Designing a minibinder against KipR

An arginine on a strand of the target, next to an aspartate in a loop, marks one part of an arginine-rich site that is otherwise helical. The target is the HTH-type transcriptional regulator KipR from Achromobacter, and the binder is a helical minibinder of 64 residues.

Target sequence: MFNDACGSPRTRVIRCARSRVVPALFPTTTAMSTLKRALAILDLFSLETPVLSAEEIISRLSYSAPTGYRYIRDLTDLGYLLRVTGEGYKLGPRIIELDHLIIDGDPVLGVARPIMREVVDQVGGDVLLSVIHGLRILNIHHERGPDELGIPHGRGRAHPLFRGATAKTIVAFLPRKDQRRLYDAHADEIRDLGLGGTQAEFTGYLDRIRVQGFYLGVGEISPERAGIAVPVFQEDRRVFGALTVTFLATRLNTIAQDKTASLLQSAARRIESLALATRMKELAPAP

Starting binder: GPLDADDPEDRERLYDIRDDLLRAIVALENRRDVAGGDEAARLQAEIDDYRVFYFAIEDDLDAN

Backbone model:
Amino acid sequence: MFNDACGSPRTRVIRCARSRVVPALFPTTTAMSTLKRALAILDLFSLETPVLSAEEIISRLSYSAPTGYRYIRDLTDLGYLLRVTGEGYKLGPRIIELDHLIIDGDPVLGVARPIMREVVDQVGGDVLLSVIHGLRILNIHHERGPDELGIPHGRGRAHPLFRGATAKTIVAFLPRKDQRRLYDAHADEIRDLGLGGTQAEFTGYLDRIRVQGFYLGVGEISPERAGIAVPVFQEDRRVFGALTVTFLATRLNTIAQDKTASLLQSAARRIESLALATRMKELAPAP
Amino acid sequence: GPLDADDPEDRERLYDIRDDLLRAIVALENRRDVAGGDEAARLQAEIDDYRVFYFAIEDDLDAN
């Protein structure tokens, strides 16, 4: 009882009477740094609103006009925004340049492509590689199978956090700290999806996926599709992302689910091992 | 001797122990969910004990 209110196991740095110091060691006088405020502008853009005026940007973020115009100018000067049509702005070409560097420098993509193609050839579904970064799940590569599944472009597309095989697999293998953070931020959504009305119930749901080692999702993203996902790990057993096969739900009775999960697990282990070998080669002294 | 989360070999053993504890916890929870009365209460106490150890290992691993 009292451990949660005053003397929790972690409160050795926190005093009785619930310290008035702002938790997490950040300054109490600023909610967000100037850099974070400027970069928040980039998050306003979407497929639904690809162009925004300066006044729309300023209004949505509640910035003063002088501050907002300065941030927009700086982002435009640096290439993160591009001015179009008089007073409008869209995401700028610096973002394309940075993604090119990510793709060309990523040893995982080079080793993953042929392995993912082998999985497509054996199972006949679409195969996706997804990563987690900052509690955001993104597709980074997509090998298409023989069926038209209606899946949009692969790279850069965000996943819902709590629906579908990819997301549930990744979330199940996150550190407990990150799982708690997700629950604290999304409790209503998690409850509405039936994934738990408490932190403990949510963790229990995820623990069952973790023990199984894969997740089969049916109709969670769209009713005509099913998917099987397995985790992909990086060093120290931290989840990097997931490898997922997606197929028509009408194939559920003809797909050997346990065999497919085993193929994906083997493919994920090969990607992990070859990516590590590539990194070790990159660190070796030049001849 | 006690395992050190900062030692690479001990760290791998700690991950393995963590995963084994989680399997045990889930198995106990499955038994609790179909048990009744006093047996469910005994299983819950065992689950609680395993979770204390599980969380201690996770805290050690996450401190790095």

Nothing here comes from experiment: the structures and the effects on binding are all computed predictions. Each design makes a substitution in the reference, meaning the best binder so far, and is compared with it. The starting binder is the first reference.

1. What does E58R, in the binder's second helix, do? It is predicted to impair binding. The glutamate forms salt bridges with target R176 and R210, whereas the arginine variant cannot be placed reliably on the target. Reversing the charge probably turns attraction into repulsion, though there are no dependable new contacts to confirm this. The reference keeps E58.

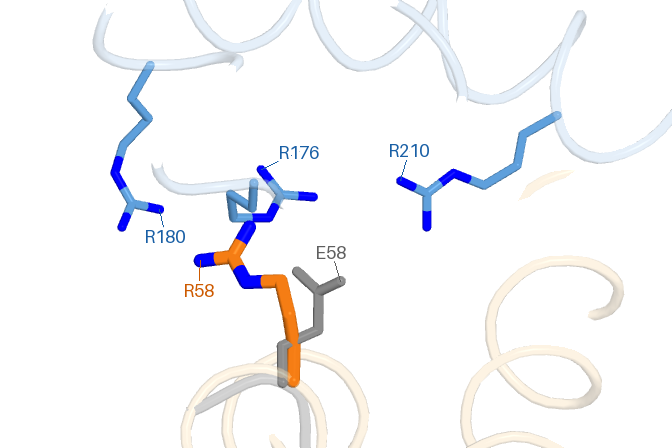
E58R is overlaid on the reference pose, with the old side chain gray, the new one orange, and target R176, R180 and R210 blue. Dashes in these pictures mark polar contacts in a single prediction; the text counts only contacts that most of the models share.

2. How does the design with E29M, in the first helix, fare? This substitution is predicted to improve binding greatly. The glutamate's salt bridge with target R208 gives way to methionine lying against G204 and R208. Binder V26 also reaches R208, while Y15 stops packing against target D236 and D16 loses its salt bridge with target R237. Glycine leaves room on a helix surface and arginine has a hydrocarbon stem, so a slender nonpolar side chain plausibly gains more here than an exposed charge pair does. E29M is carried forward.

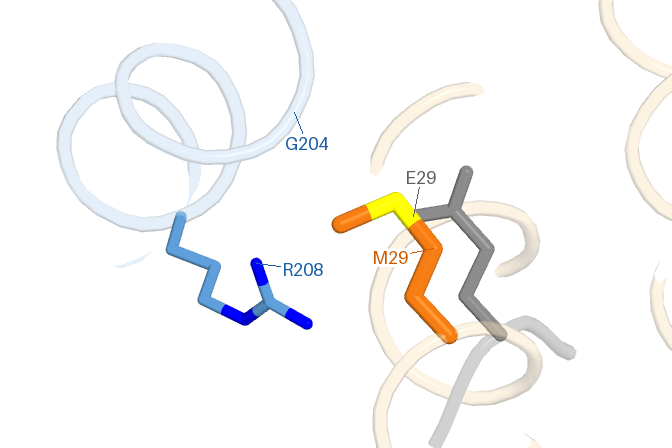
E29M is shown beside target G204 and R208.

3. Does F55Q, in the second helix, make a difference? Predicted binding stays about the same. The phenylalanine rests against target R176, and the glutamine instead hydrogen bonds to target R180. Binder E58 adds packing and a backbone hydrogen bond with R176, but Y54 loses its hydrogen bonds to target R176 and R210. The gains and losses may cancel, and F55 stays.

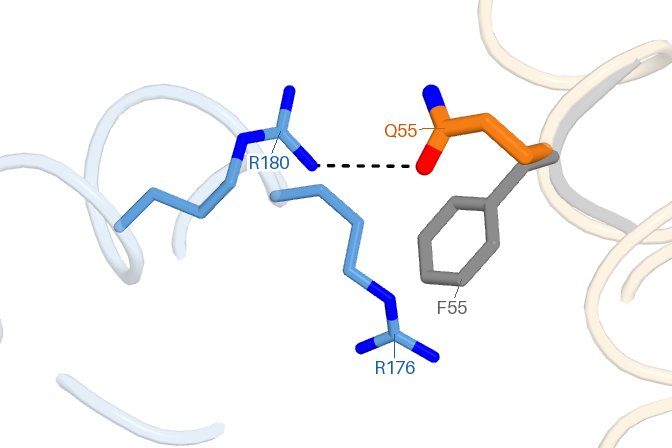
F55Q is shown on the new pose with target R176 and R180.

4. What follows from V26R, in the first helix? It is predicted to impair binding severely. The valine sits against target D207, R208 and V211, and with arginine no trustworthy bound arrangement emerges. A long, charged side chain probably cannot fit where a compact one meets the target helix, especially beside the positive R208. V26 is retained.

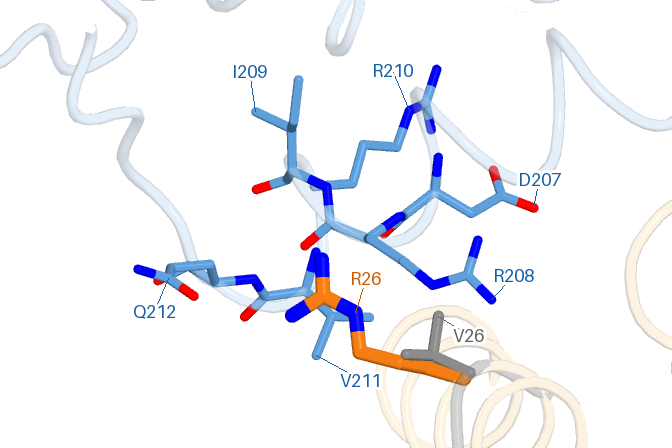
V26R is overlaid on the reference pose, facing target D207 through Q212.

5. How does Y15H, earlier in the same helix, compare with the reference? Histidine is predicted to impair binding. The tyrosine hydrogen bonds to both the backbone and the side chain of target D236 and leans on R237. Histidine touches both residues and keeps the side-chain bond, but loses the one to the backbone, perhaps because it is shorter. New packing of binder R11 against D236 and a restored salt bridge from D16 to R237 apparently do not compensate, so Y15 stays.

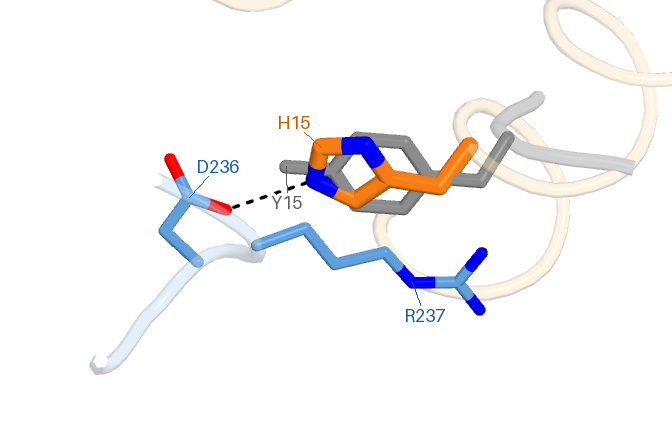
Y15H appears with target D236 and R237.

6. What about Y15R at that position? This substitution is also predicted to impair binding. Arginine still lies against target R237 but makes none of the tyrosine's hydrogen bonds to D236, and binder Y54 loses its bond to target R210. Although arginine could in principle pair with aspartate, no such pair appears, suggesting that the placement of the donor matters more than its charge. The reference is unchanged.

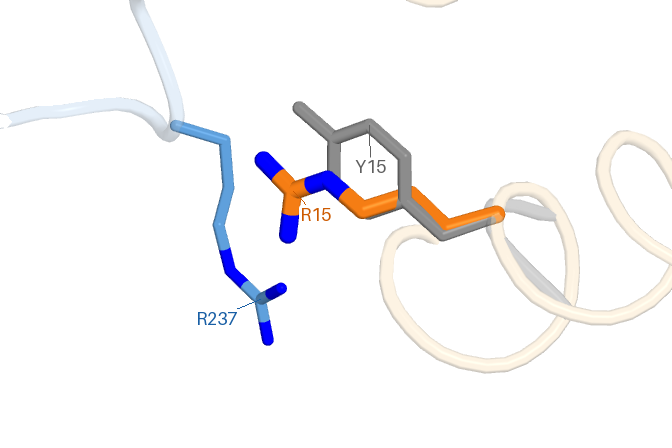
Y15R is shown on the new pose beside target R237.

7. What is the effect of M29F, in the first helix? Phenylalanine is predicted to impair binding sharply. Methionine fits against target G204 and R208, whereas the variant's position on the target is uncertain. Both side chains are nonpolar, so shape is the likely difference: methionine can bend along the surface, while a rigid ring may crowd it. M29 remains.

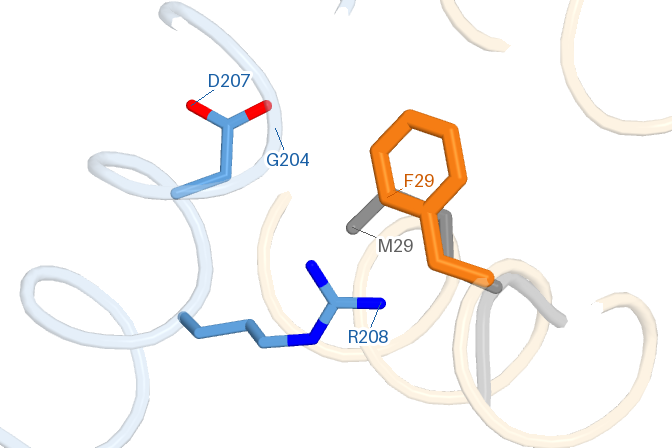
M29F is overlaid on the reference pose near target G204, D207 and R208.

8. How does the binder respond to R51P, in its second helix? The substitution is predicted to impair binding greatly. The arginine's salt bridge with target D207 disappears, and proline makes no lasting contact in its place. Binder Y54 also loses its hydrogen bonds to target R176 and R210, although new contacts form, including a salt bridge from binder D62 to target K177. Proline lacks a backbone NH, so it may distort the helix as well as leaving D207 without this partner. The design is set aside.

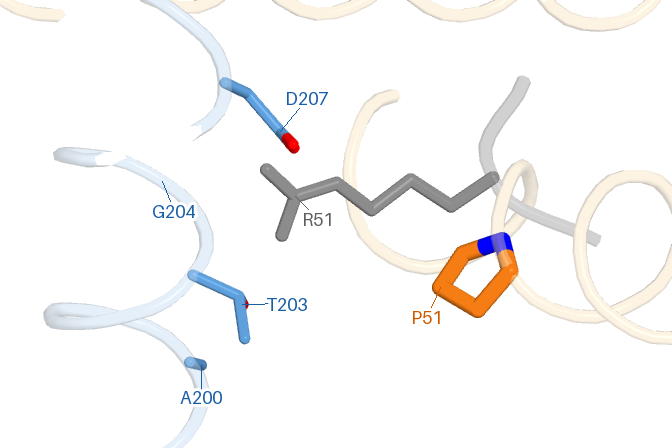
R51P is shown opposite target A200, T203, G204 and D207.

9. What happens with N64I, at the binder's C-terminus? It is predicted to leave binding essentially unchanged. Neither asparagine nor isoleucine keeps in touch with the target from this loop position, which probably explains why polarity matters little here. The reference keeps N64.

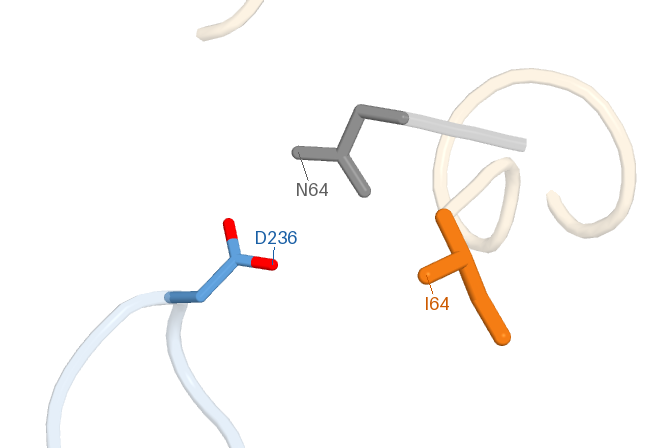
N64I is drawn with target D236.

10. Where does Y15E, in the first helix, leave the design? Glutamate is predicted to impair binding severely. The tyrosine's contacts with target D236 and R237 vanish, the binder shifts on the target, and binder E12 loses its salt bridge with R237. A charged glutamate cannot donate hydrogen bonds as the hydroxyl does, and D236 probably repels it. That would explain why it fares worse than histidine or arginine. Y15 is kept.

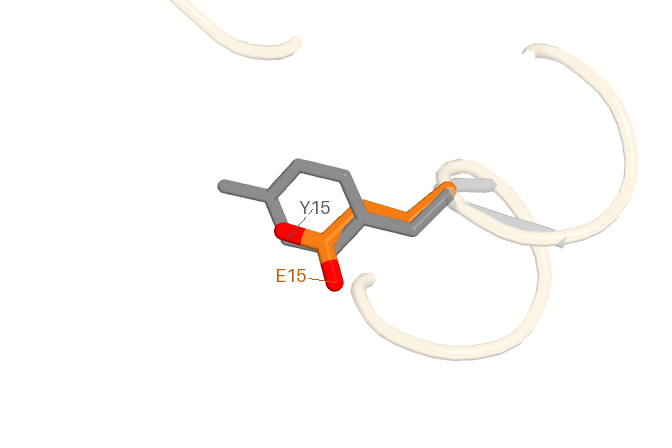
Y15E is shown on the new pose, with no target residue near enough to be drawn.

11. What comes of Y54V, in the second helix? Valine is predicted to improve binding. The tyrosine lies against target R176 and hydrogen bonds to it and to R210, while valine only grazes R176. These local losses do not explain the result. Elsewhere, binder Y15 regains packing against target D236 and D16 regains its salt bridge with target R237, while L22 leaves target V211. The smaller side chain may let the binder settle more favorably overall. The reference becomes E29M/Y54V.

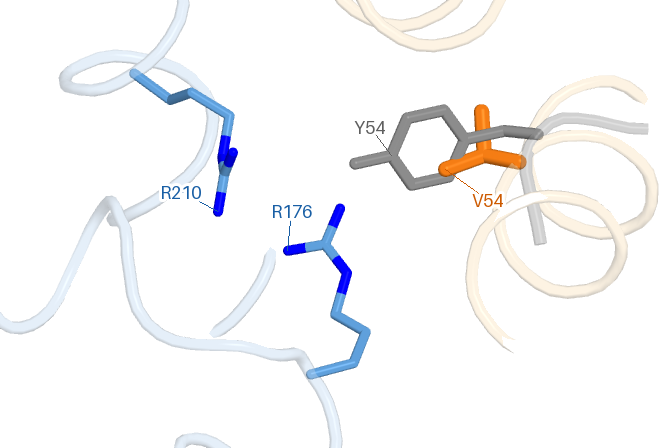
Y54V appears beside target R176 and R210.

12. How does R51Y, a helical turn away, turn out? It is predicted to improve binding. The arginine forms a salt bridge with target D207 but also lies near the positive R176. Tyrosine holds D207 through a hydrogen bond and packs against both T203 and D207, although binder V26 loses contact with D207. Unlike proline, it keeps this position engaged and is compatible with a helix. The benefit probably comes from added packing and less repulsion. R51Y joins the reference.

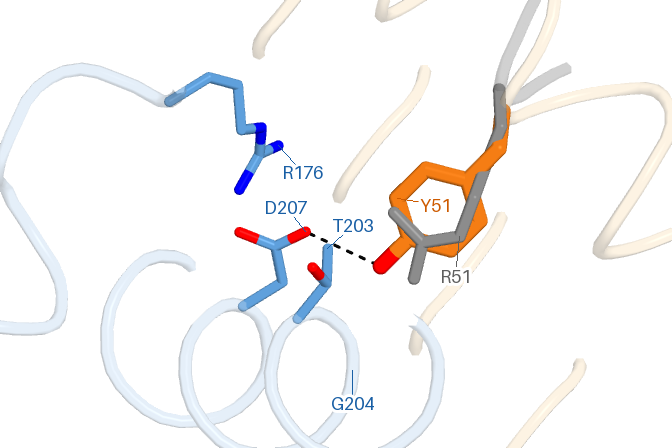
R51Y is shown among target R176, T203, G204 and D207.

13. What does D16S do in the first helix? Binding is predicted to hold roughly steady. Serine gives up the aspartate's salt bridge with target R237 and finds no stable partner, and binder Y15 stops packing against target D236. Binder E12 and D19 also pair with R237, which may make D16 dispensable. The substitution is not carried forward.

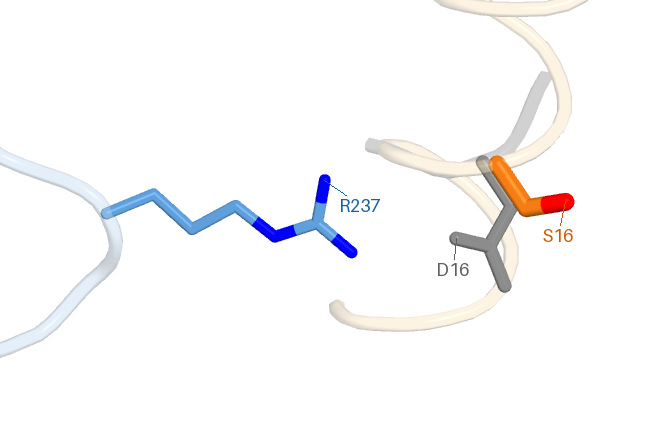
D16S is drawn with target R237.

14. And how does D16Q fare at the same position? Again, no appreciable change in binding is predicted. The longer glutamine makes no persistent contact either, and the same salt bridge and Y15 packing are lost. Similar outcomes for short and long neutral side chains suggest that this charge adds little. The reference keeps D16.

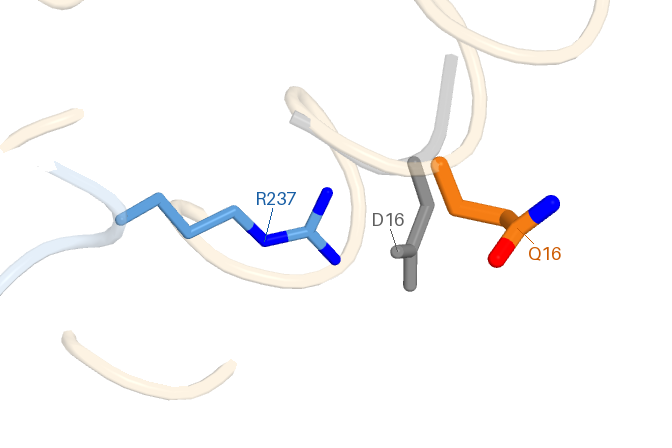
D16Q is shown next to target R237.

The best design overall is E29M/R51Y/Y54V. It is predicted to bind far better than the starting binder, and its interface is modelled with confidence.

Final binder: GPLDADDPEDRERLYDIRDDLLRAIVALMNRRDVAGGDEAARLQAEIDDYYVFVFAIEDDLDAN

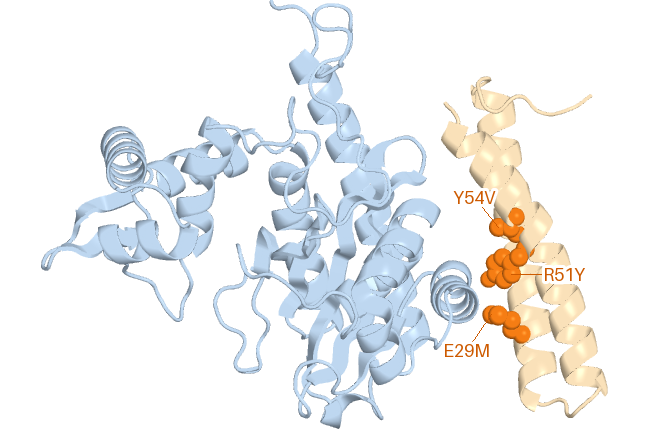
The whole final complex shows the target in pale blue and the binder in pale orange, with the E29M/R51Y/Y54V side chains as orange spheres.

Along the target helix from T203 to V211, the predictions favor well-fitted, uncharged side chains despite the charged surface. These are a compact valine at binder position 26, a flexible methionine at 29 over target G204 and R208, and a tyrosine at 51 that both packs and hydrogen bonds to target D207. Binder L22, R23, N30 and D33 also meet this helix, but their contributions are untested.

On either side, the predictions favor tyrosine at binder position 15, reaching the backbone of target D236, and glutamate at 58, facing target R176. Acidic binder residues surround target R237, though D16 appears optional. Valine is preferred to tyrosine at binder position 54 even though it touches less, and positions 55 and 64 tolerate the substitutions tried. The changes to avoid in the binder, on these predictions, are arginine at 26 or 58, phenylalanine at 29, proline at 51, and histidine, arginine or especially glutamate at 15.